User: What is the target, and where is the site?

Expert: It is a YfiR family protein from Methylococcales. The site spans a helical surface and an adjoining strand and loop. All structures and outcomes here are model predictions, so experiments may disagree.

User: The binder is an antibody Fv, and these are the sequences.

Target: MRLLSTFDRLKPRLIALILAIGLGLDTSAASTANSEQAITVAFLYNFLKFTEWPEGTITGDLMLCVTNSAVFGEELDAISGRLAQNKTVHIKHIELGENTRECQLLFLPREEKPVRVREWLKNTASTTTLTVSNMGEFLDMGGMIVLIDDNSRLQFEVNLERVKSSGLRLSAQLLKIARDVRGKQ

Starting binder: VH: EVQLVESGGGLVKPGGSLRLSCAASGFTFSSYWMSWVRQTPEKRLEWVATINNDGSEKYFPDSVQGRFTISRDNAKNSLYLQMNSLRAEDTAVYYCARVIMSVFTSFFASWGQGTTVTVSS VL: DIVMTQTPLSLSVTPGQPASISCKSSQSLFELLQIFPINWYLQKPGQSPQLLIYLAIFRKSGVPDRFSGSGSGTDFTLKISRVEAEDVGVYYCLQGLRSRSTFGGGTKVEIK

The predicted pose of the binder on its target:
């Protein structure tokens, strides 16, 4: 009891020291590993605000569709239920093969396999769905908007011909700040 | 875990110089923009310098422009602030900060513990 | 430069009661995309500042949901729905447009 009691006191102090060290590091250097995800979500929300869909194609609220490969954590919750163009934004998690017609915006994360991204793009080709991805090859695959990390600065590029071919219109304000706009006249 | 440890603070006379260092760990240092932010004795926070990931772009407020220089050594995971022609109003705790950058906005995601600079006669 | 004005300068709050902190910019912060470049920081006694809210509305991972951000244009608000003892410290807003960051003057929150 007497010697073991000394050991028992040592064990709690060691645990407390480890916890104190961990807490100290966490409080001063807390990670924002989700900040690219939050900036991405903010971009998606603003794309909903600055895109015009053809008359009669929105039958309710604005649907933001994300695939199950998207890693957003809680970031999507921040825009769920907010207004864009006087319509409520709703988040839908969607699987390949589901109907995409209700989606105003479909986000395809870089974590998706390219073959699956091509199938998503094929399935949305005849729809009025705005397609967005952070996969670098996305515009070459027939996507509409790609998010780019250029010199550690997050930006975006637009394929305007693809956007117009789907009957969508992007605001001039949005296009002015794009890093590149393919098919601009 | 992200760690930023500042050093090089001290007491210096007006007109003097100091060089601050920040040792970074727990992230890919060369992939991030970095900043120095200071806190005055009145507890005001002031941005003082930003440098991009490869050191090709540097930004300063008018209050320190021409007197302060920011640099980085990505091989050593280190950020530096060279402060020249120091004035009493430069007295502050100086923080090293990791920046999250986008085309339209930035913010200081992680902060060090700070190093104190005192400029007095 | 864009001036950020925080009010109030201090708050004394009974535990469990709400708190609201205002941050007002000297110019509209909507730069094209309407992404709100306001961030909120808490500096607890003896610590460095820590990020709570970024882009006006997003909570940093691990920040309790009793913290929320709102606002647009020139007027931004941080709300704490139920103040706890661990929430004491100085709160700062920050605008970060085009790498030229400016802070608000701070709001000290104390438990009464």
């Amino acid at each position: 009891m007497r010697l073991l009691s000394t050991f028992d006191r040592l064990k709690p102090r060691l645990i407390a020291l480890i916890l104190a060290i961990g807490l100290g590091l966490d409080t001063s250097a807390a990670s924002t590993a989700n900040s690219e995800q939050a900036i991405t979500v903010a971009f998606l929300y603003n794309f909903l605000k600055f895109t015009e869909w053809p008359e009669g194609t929105i039958t309710g609220d604005l649907m933001l569709c994300v695939t199950n490969s998207a890693v957003f954590g809680e970031e999507l919750d921040a825009i769920s239920g907010r207004l864009a163009q006087n319509k409520t934004v709703h988040i839908k998690h969607i699987e390949l093969g589901e109907n995409t017609r209700e989606c105003q915006l479909l986000f395809l994360p870089r974590e998706e396999k390219p073959v699956r991204v091509r199938e998503w793009l094929k399935n949305t080709a005849s729809t009025t769905t705005l397609t967005v991805s952070n996969m670098g090859e996305f515009l070459d695959m027939g996507g509409m908007i790609v998010l780019i990390d250029d010199n550690s600065r997050l930006q975006f590029e637009v394929n305007l011909e693809r956007v117009k071919s789907s009957g969508l219109r992007l605001s001039a304000q949005l296009l002015k700040i794009a890093r590149d706009v393919r098919g601009k006249q | 875990e992200v760690q930023l440890v500042e050093s090089g603070g001290g007491l210096v006379k007006p007109g003097g110089s100091l060089r601050l260092s920040c040792a970074a760990s727990g992230f890919t240092f060369s992939s991030y923009w970095m900043s120095w932010v200071r806190q005055t004795p009145e507890k005001r926070l002031e941005w003082v310098a930003t440098i991009n990931n490869d050191g090709s772009e540097k930004y300063f407020p008018d209050s320190v422009q021409g007197r302060f220089t920011i640099s980085r050594d990505n091989a050593k995971n280190s950020l530096y602030l060279q402060m020249n022609s120091l004035r009493a109003e430069d007295t502050a705790v100086y923080y090293c900060a990791r920046v999250i950058m986008s085309v339209f906005t930035s913010f200081f995601a992680s902060w060090g513990q700070g190093t104190t600079v005192t400029v007095s006669s | 430069d864009i001036v950020m004005t925080q009010t109030p300068l201090s708050l004394s709050v009974t535990p469990g009661q709400p708190a609201s902190i205002s941050c007002k910019s000297s110019q509209s912060l909507f730069e094209l995309l309407q992404i709100f470049p306001i961030n909120w920081y808490l500096q607890k006694p003896g610590q460095s500042p820590q990020l709570l809210i970024y882009l006006a509305i997003f909570r940093k991972s691990g920040v309790p949901d009793r913290f929320s951000g709102s606002g647009s244009g020139t007027d931004f608000t941080l709300k704490i729905s139920r103040v706890e003892a661990e929430d004491v410290g100085v709160y700062y807003c920050l605008q970060g447009l085009r790498s030229r960051s400016t802070f608000g003057g701070g709001t000290k929150v104390e438990i009464k």

Expert: Numbering is sequential along each chain. Binder residues are marked heavy or light, and unmarked residues are the target's. Each round is compared with the parent, the best design so far.

User: Light Phe58 nestles among Ala38, Val41, Ala42, Ala78 and Ile79. Is binding gained or reduced with light F58Y?

Expert: Reduced, by prediction, and no reliable placement emerges. The added hydroxyl probably suits this nonpolar pocket poorly.

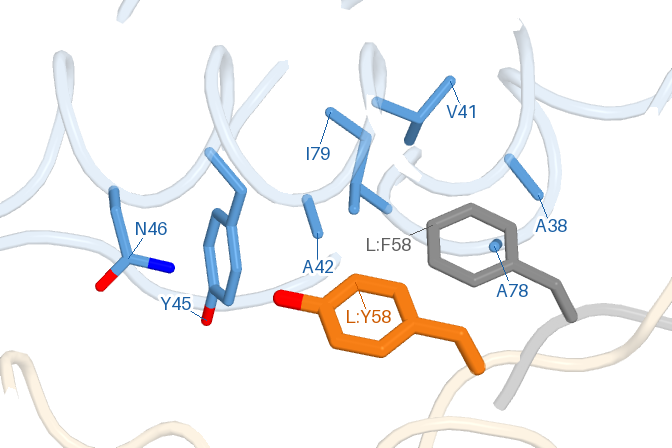
Light F58Y near Ala38, Val41, Ala42, Ala78 and Ile79, with the old side chain gray, the new orange and target residues blue. Only one of the repeated predictions is pictured each time, with dashes for its possible hydrogen bonds; a bond that most other predictions lack is treated as absent in the text.

User: Light Gln34 hydrogen-bonds to Lys49 and touches Phe50. Is the light Q34E variant a poorer binder than the parent?

Expert: No, it is predicted to be about equivalent, so the parent stays. The binder shifts and glutamate only grazes Lys49, forming no salt bridge despite the opposite charge.

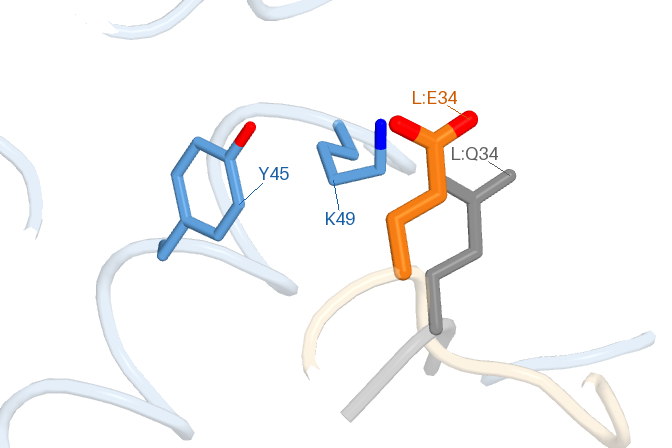
Light Q34E near Tyr45 and Lys49, with the old binder overlaid on the new pose.

User: Heavy Val103 contacts Phe43 and Gln155, and its backbone pairs with Leu154. What's heavy V103G likely to do to binding?

Expert: Likely diminish it greatly, with no dependable pose. Glycine removes the nonpolar side chain and may loosen the backbone pairing.

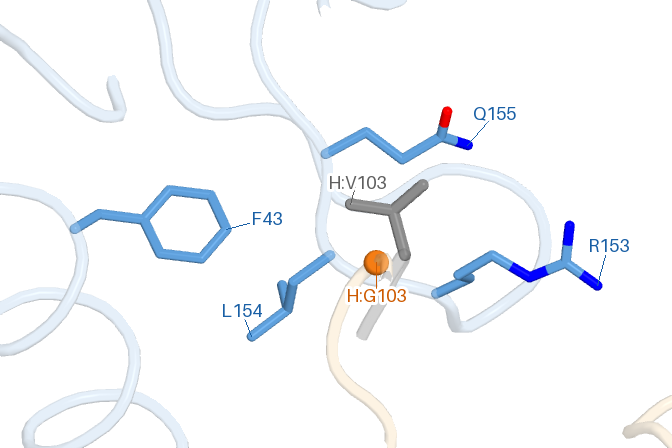
Heavy V103G near Phe43, Leu154 and Gln155, overlaid on the earlier pose.

User: Heavy Phe104 lies against Phe43, Phe156 and Ile177. Does heavy F104L favour or disfavour binding?

Expert: It favours predicted binding and becomes the parent. Leucine settles on Ala42 and Phe43, perhaps fitting the helix better than a ring. As the binder shifts, heavy Arg98 gains a hydrogen bond to Thr32, while heavy Asn53 loses one to Ser152.

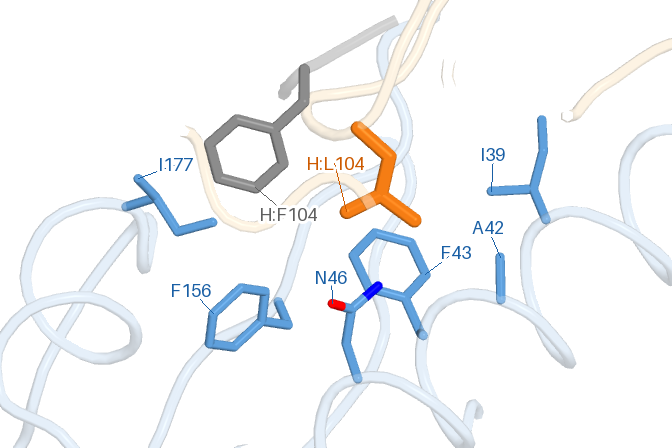
Heavy F104L near Ala42, Phe43, Phe156 and Ile177.

User: Heavy Phe107 brushes Ser35 and Ile39, and light Ile35 rests on Tyr45. Any binding benefit from heavy F107H with light I35W?

Expert: None, the pair is a predicted liability. Histidine only skims Ile39, while tryptophan reaches Tyr45 and Asn46. Added polarity or added bulk could be responsible.

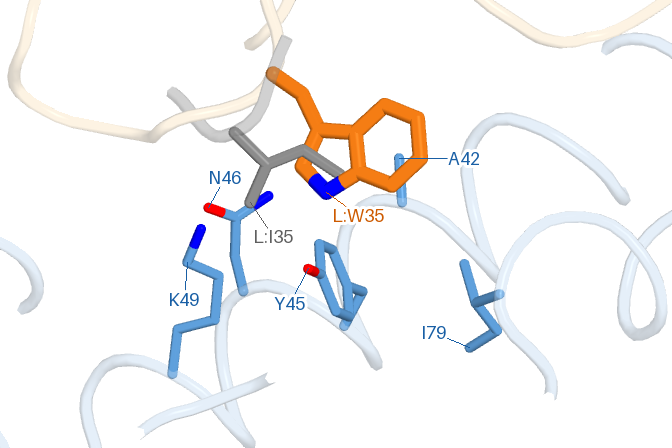
Light I35W near Tyr45 and Asn46.

User: Light Phe36 leans on Tyr45. Tell me whether light F36V improves affinity.

Expert: No, predicted affinity is about steady, and the parent stays. Valine makes no lasting target contact, suggesting the ring contributes little.

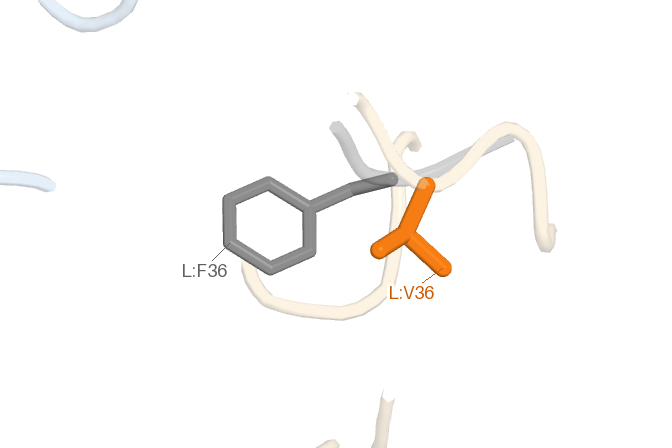
Light F36V, with the old binder overlaid on the new pose and no target residue close enough to draw.

User: Light Leu55 sits against Ile39. Is binding gained or reduced with light L55Q?

Expert: Reduced, in the model. Glutamine only grazes Ala42 and Asn46, and the shifted binder loses heavy Leu104's contact with Ala42 and heavy Arg98's bond to Thr32. An amide probably suits this greasy surface poorly.

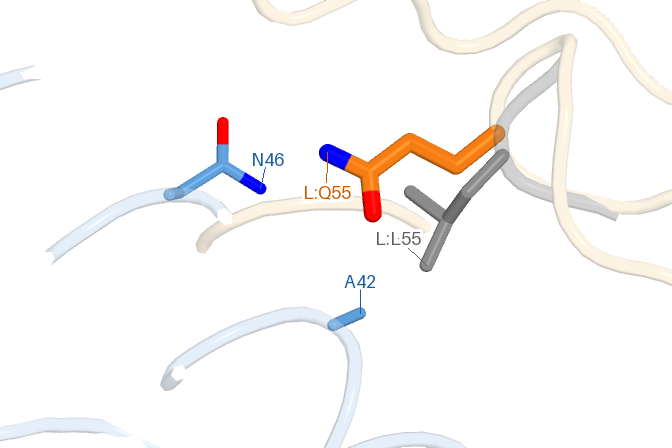
Light L55Q near Ala42 and Asn46, with the old binder overlaid on the new pose.

User: Heavy Tyr59 brushes Arg153, and light Phe58 now contacts Val41 and Ala78. Does heavy Y59F with light F58I make a poorer binder?

Expert: Yes, a poorer predicted binder. Heavy Phe59 has no lasting contact, and light Ile58 meets Ala42, Ala78 and Ile79 in a shifted pose. The pocket may prefer phenylalanine's shape, but neither substitution is tested alone.

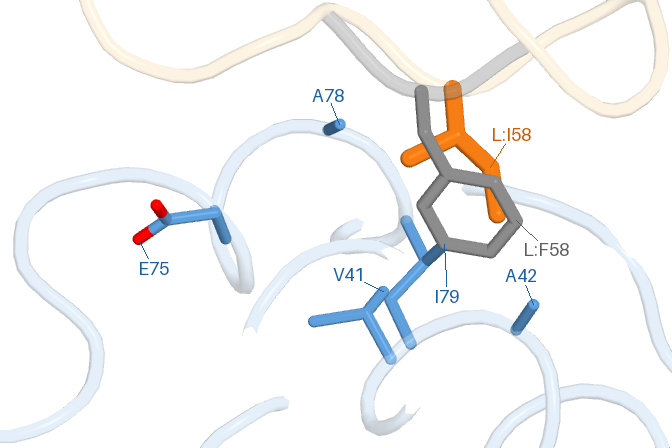
Light F58I near Val41, Ala42, Ala78 and Ile79, with the old binder overlaid on the new pose.

User: Heavy Ile100 rests on Ser35. What's heavy I100S likely to do?

Expert: Likely weaken binding greatly. The binder shifts and the new serine hydrogen-bonds to Ser35, which apparently cannot replace isoleucine's nonpolar bulk.

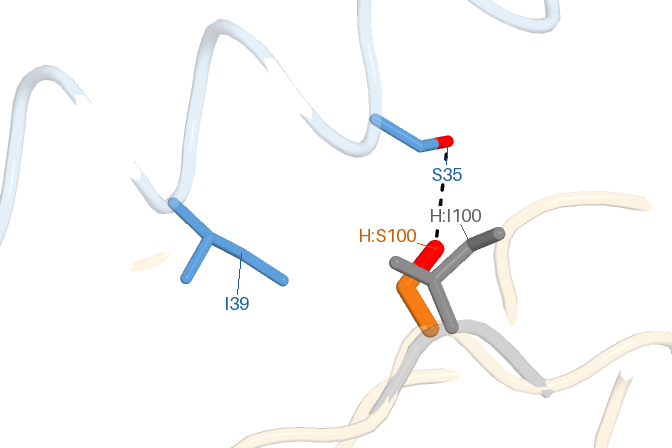
Heavy I100S near Ser35 and Ile39.

User: Heavy Ser102 fits against Ile39 and Leu154. Does heavy S102G favour or disfavour binding?

Expert: It strongly disfavours predicted binding. Glycine only skims Arg153 and Leu154. Heavy Met101 loses its backbone bond to Leu154, and heavy Leu104 leaves Ala42, suggesting a loop too flexible to hold its position.

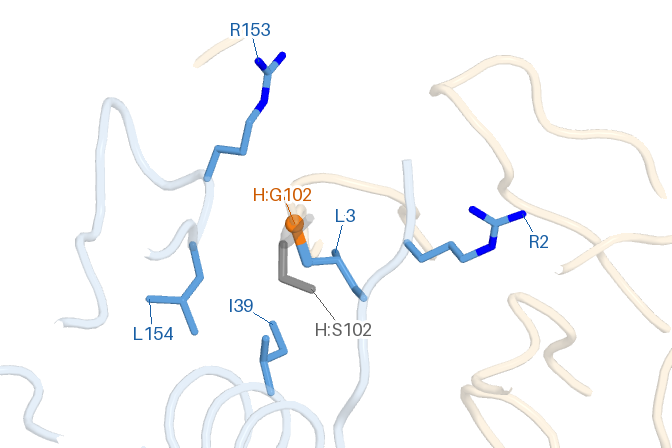
Heavy S102G near Ile39, Arg153 and Leu154.

User: Heavy Ala109 has no lasting target contact. Any benefit from heavy A109D?

Expert: Yes, a predicted benefit, making this the parent. The pose moves, but aspartate has no lasting contact either, so the contacts leave the gain unexplained.

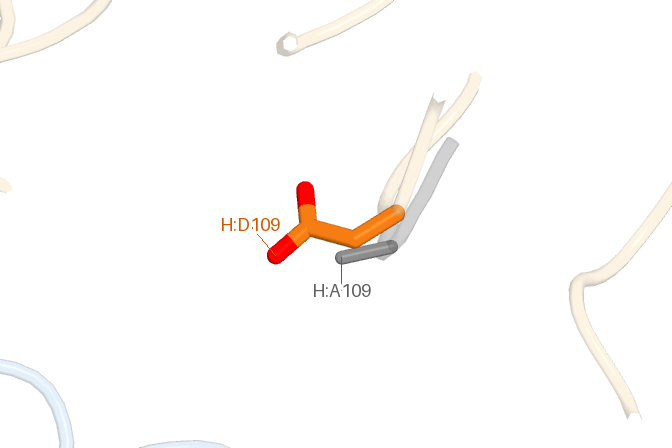
Heavy A109D, with no target residue close enough to draw.

User: Heavy Leu104 contacts Ala42 and Phe43, and light Ile57 contacts Ala78 and Arg82. Does heavy L104G with light I57T improve affinity?

Expert: No, predicted affinity drops sharply, and no trustworthy pose emerges. Losing leucine's nonpolar contact is a plausible cause, though the two effects cannot be separated.

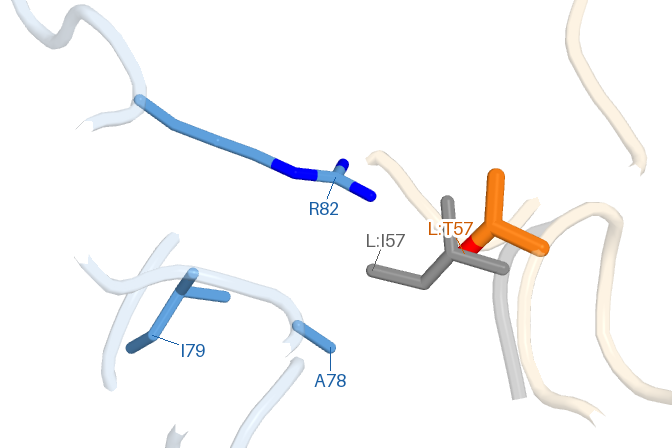
Light I57T near Ala78, Ile79 and Arg82.

User: The parent keeps light Ile57 against Ala78 and Arg82. Is binding gained or reduced with light I57S?

Expert: Neither, it is predicted to be roughly unchanged, and the parent stays. Serine hydrogen-bonds to Arg82, and the shifted pose bonds heavy Asp109 to Ser35. These gains may offset light Leu55 leaving Ile39 and light Phe58 leaving Val41.

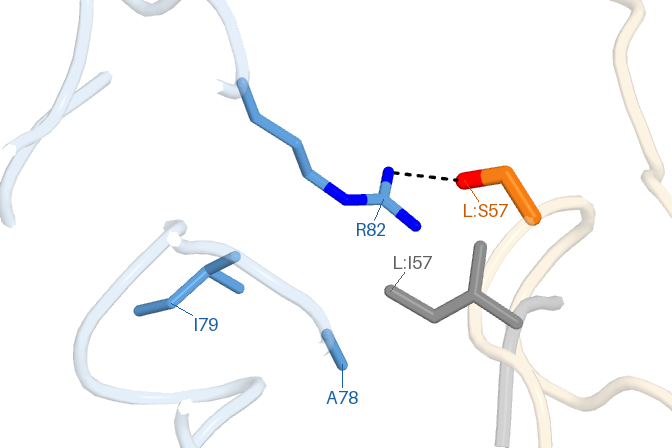
Light I57S near Ala78, Ile79 and Arg82.

User: Replacing that same isoleucine, is the light I57E variant a poorer binder than the parent?

Expert: Yes, it is computed to be poorer, despite a salt bridge with Arg82. The contacts lost with serine go again, and light Phe58 also leaves Ala78. The charge pair may not repay that disturbance to the pocket.

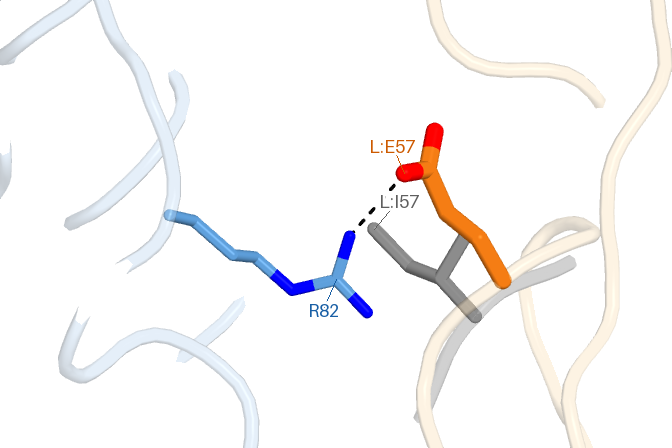
Light I57E beside Arg82, with the old binder overlaid on the new pose.

User: Light Leu32 grazes Phe50 and Gln173, and light Lys60 grazes Thr32. What are light L32Q and light K60F together likely to do?

Expert: Likely enhance binding, and both enter the parent. Glutamine makes a hydrogen bond involving backbone with Gln173, and phenylalanine covers Ser35 and Ala38. The shift brings heavy Phe107 onto Ile39 and bonds heavy Asp109 to Ser35, though light Leu55 leaves Ile39 and light Phe58 leaves Val41. Firmer contact at the site's edges may explain the gain, but neither substitution can take sole credit.

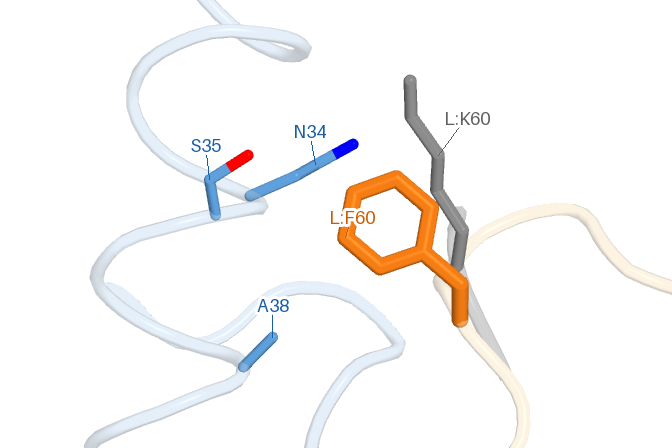
Light K60F near Asn34, Ser35 and Ala38, with the old binder overlaid on the new pose.

User: Heavy Leu104 still lies on Ala42 and Phe43. Does heavy L104Q favour or disfavour binding?

Expert: It strongly disfavours modelled binding. The binder adopts a different pose, with glutamine just brushing Ile177. Since glutamine is close to leucine in size, the position probably needs nonpolar character.

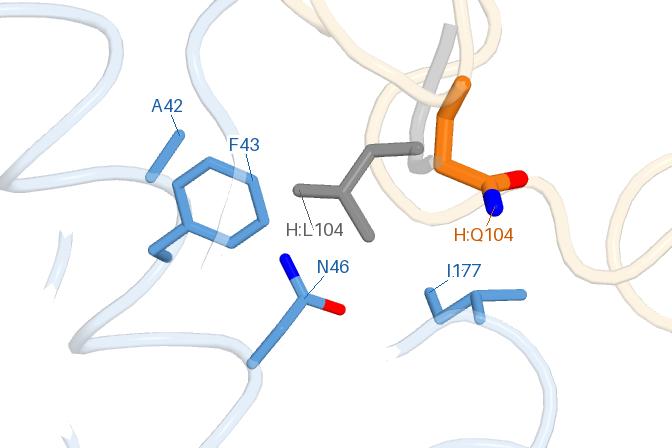
Heavy L104Q near Ala42, Phe43 and Ile177.

User: Heavy Met101 lies along Arg153, its backbone paired with Leu154. Any benefit from heavy M101E?

Expert: No clear benefit or harm is predicted, so the parent stays. Glutamate keeps both contacts and adds a salt bridge to Arg153, while heavy Trp33 loses a hydrogen bond to the Ser152 backbone. The changes may cancel.

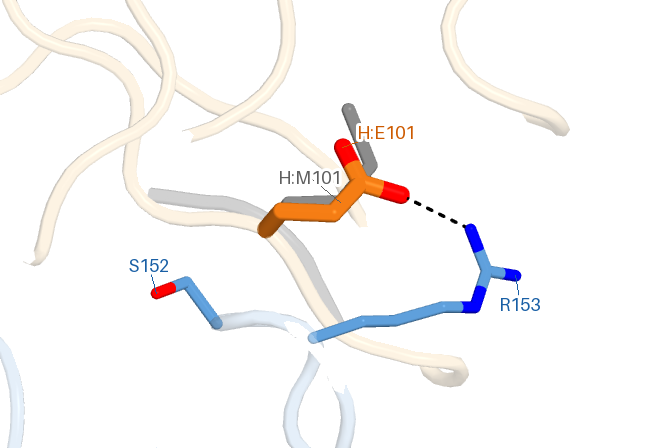
Heavy M101E near Ser152 and Arg153.

User: Which design is best overall?

Expert: The one carrying heavy F104L and A109D with light L32Q and K60F. It is predicted to bind far better than the start, with a confidently modelled interface.

Final binder: VH: EVQLVESGGGLVKPGGSLRLSCAASGFTFSSYWMSWVRQTPEKRLEWVATINNDGSEKYFPDSVQGRFTISRDNAKNSLYLQMNSLRAEDTAVYYCARVIMSVLTSFFDSWGQGTTVTVSS VL: DIVMTQTPLSLSVTPGQPASISCKSSQSLFEQLQIFPINWYLQKPGQSPQLLIYLAIFRFSGVPDRFSGSGSGTDFTLKISRVEAEDVGVYYCLQGLRSRSTFGGGTKVEIK

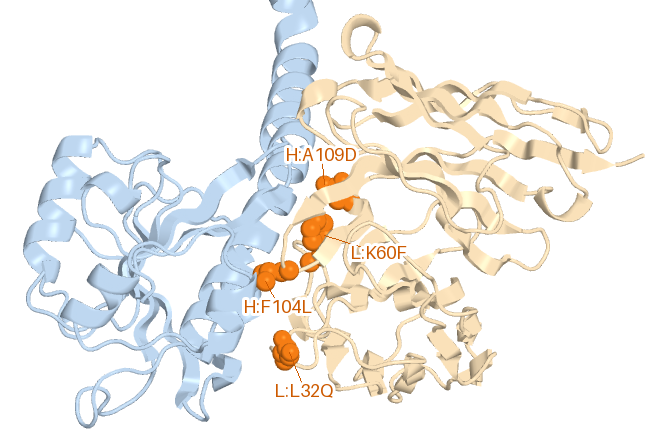
The final complex, with the target pale blue, the binder pale orange and side chains that differ from the start as orange spheres.

User: What does this target want from a binder?

Expert: The predictions favour a heavy CDR3 loop whose backbone pairs with Leu154 through heavy positions 101 and 103. Around that pairing they favour heavy Ile100 on Ser35, heavy Ser102 against Ile39, heavy Val103 on Phe43, and nonpolar heavy Leu104 on Ala42 and Phe43. Aspartate is preferred to alanine at heavy 109.

On the light chain, they favour Phe58 in the pocket by Ala42, Ala78 and Ile79, leucine over glutamine at 55, and the Gln32 and Phe60 pair. Light 34 and 36 tolerate some change, as does the side chain at heavy 101, and light 57 accepts serine.

They argue against glycine in the tip of the heavy loop and against polar replacements at heavy 100 and 104 or light 55 and 58. Acidic residues placed near Lys49, Arg82 or Arg153 bring no predicted gain, even where a salt bridge forms.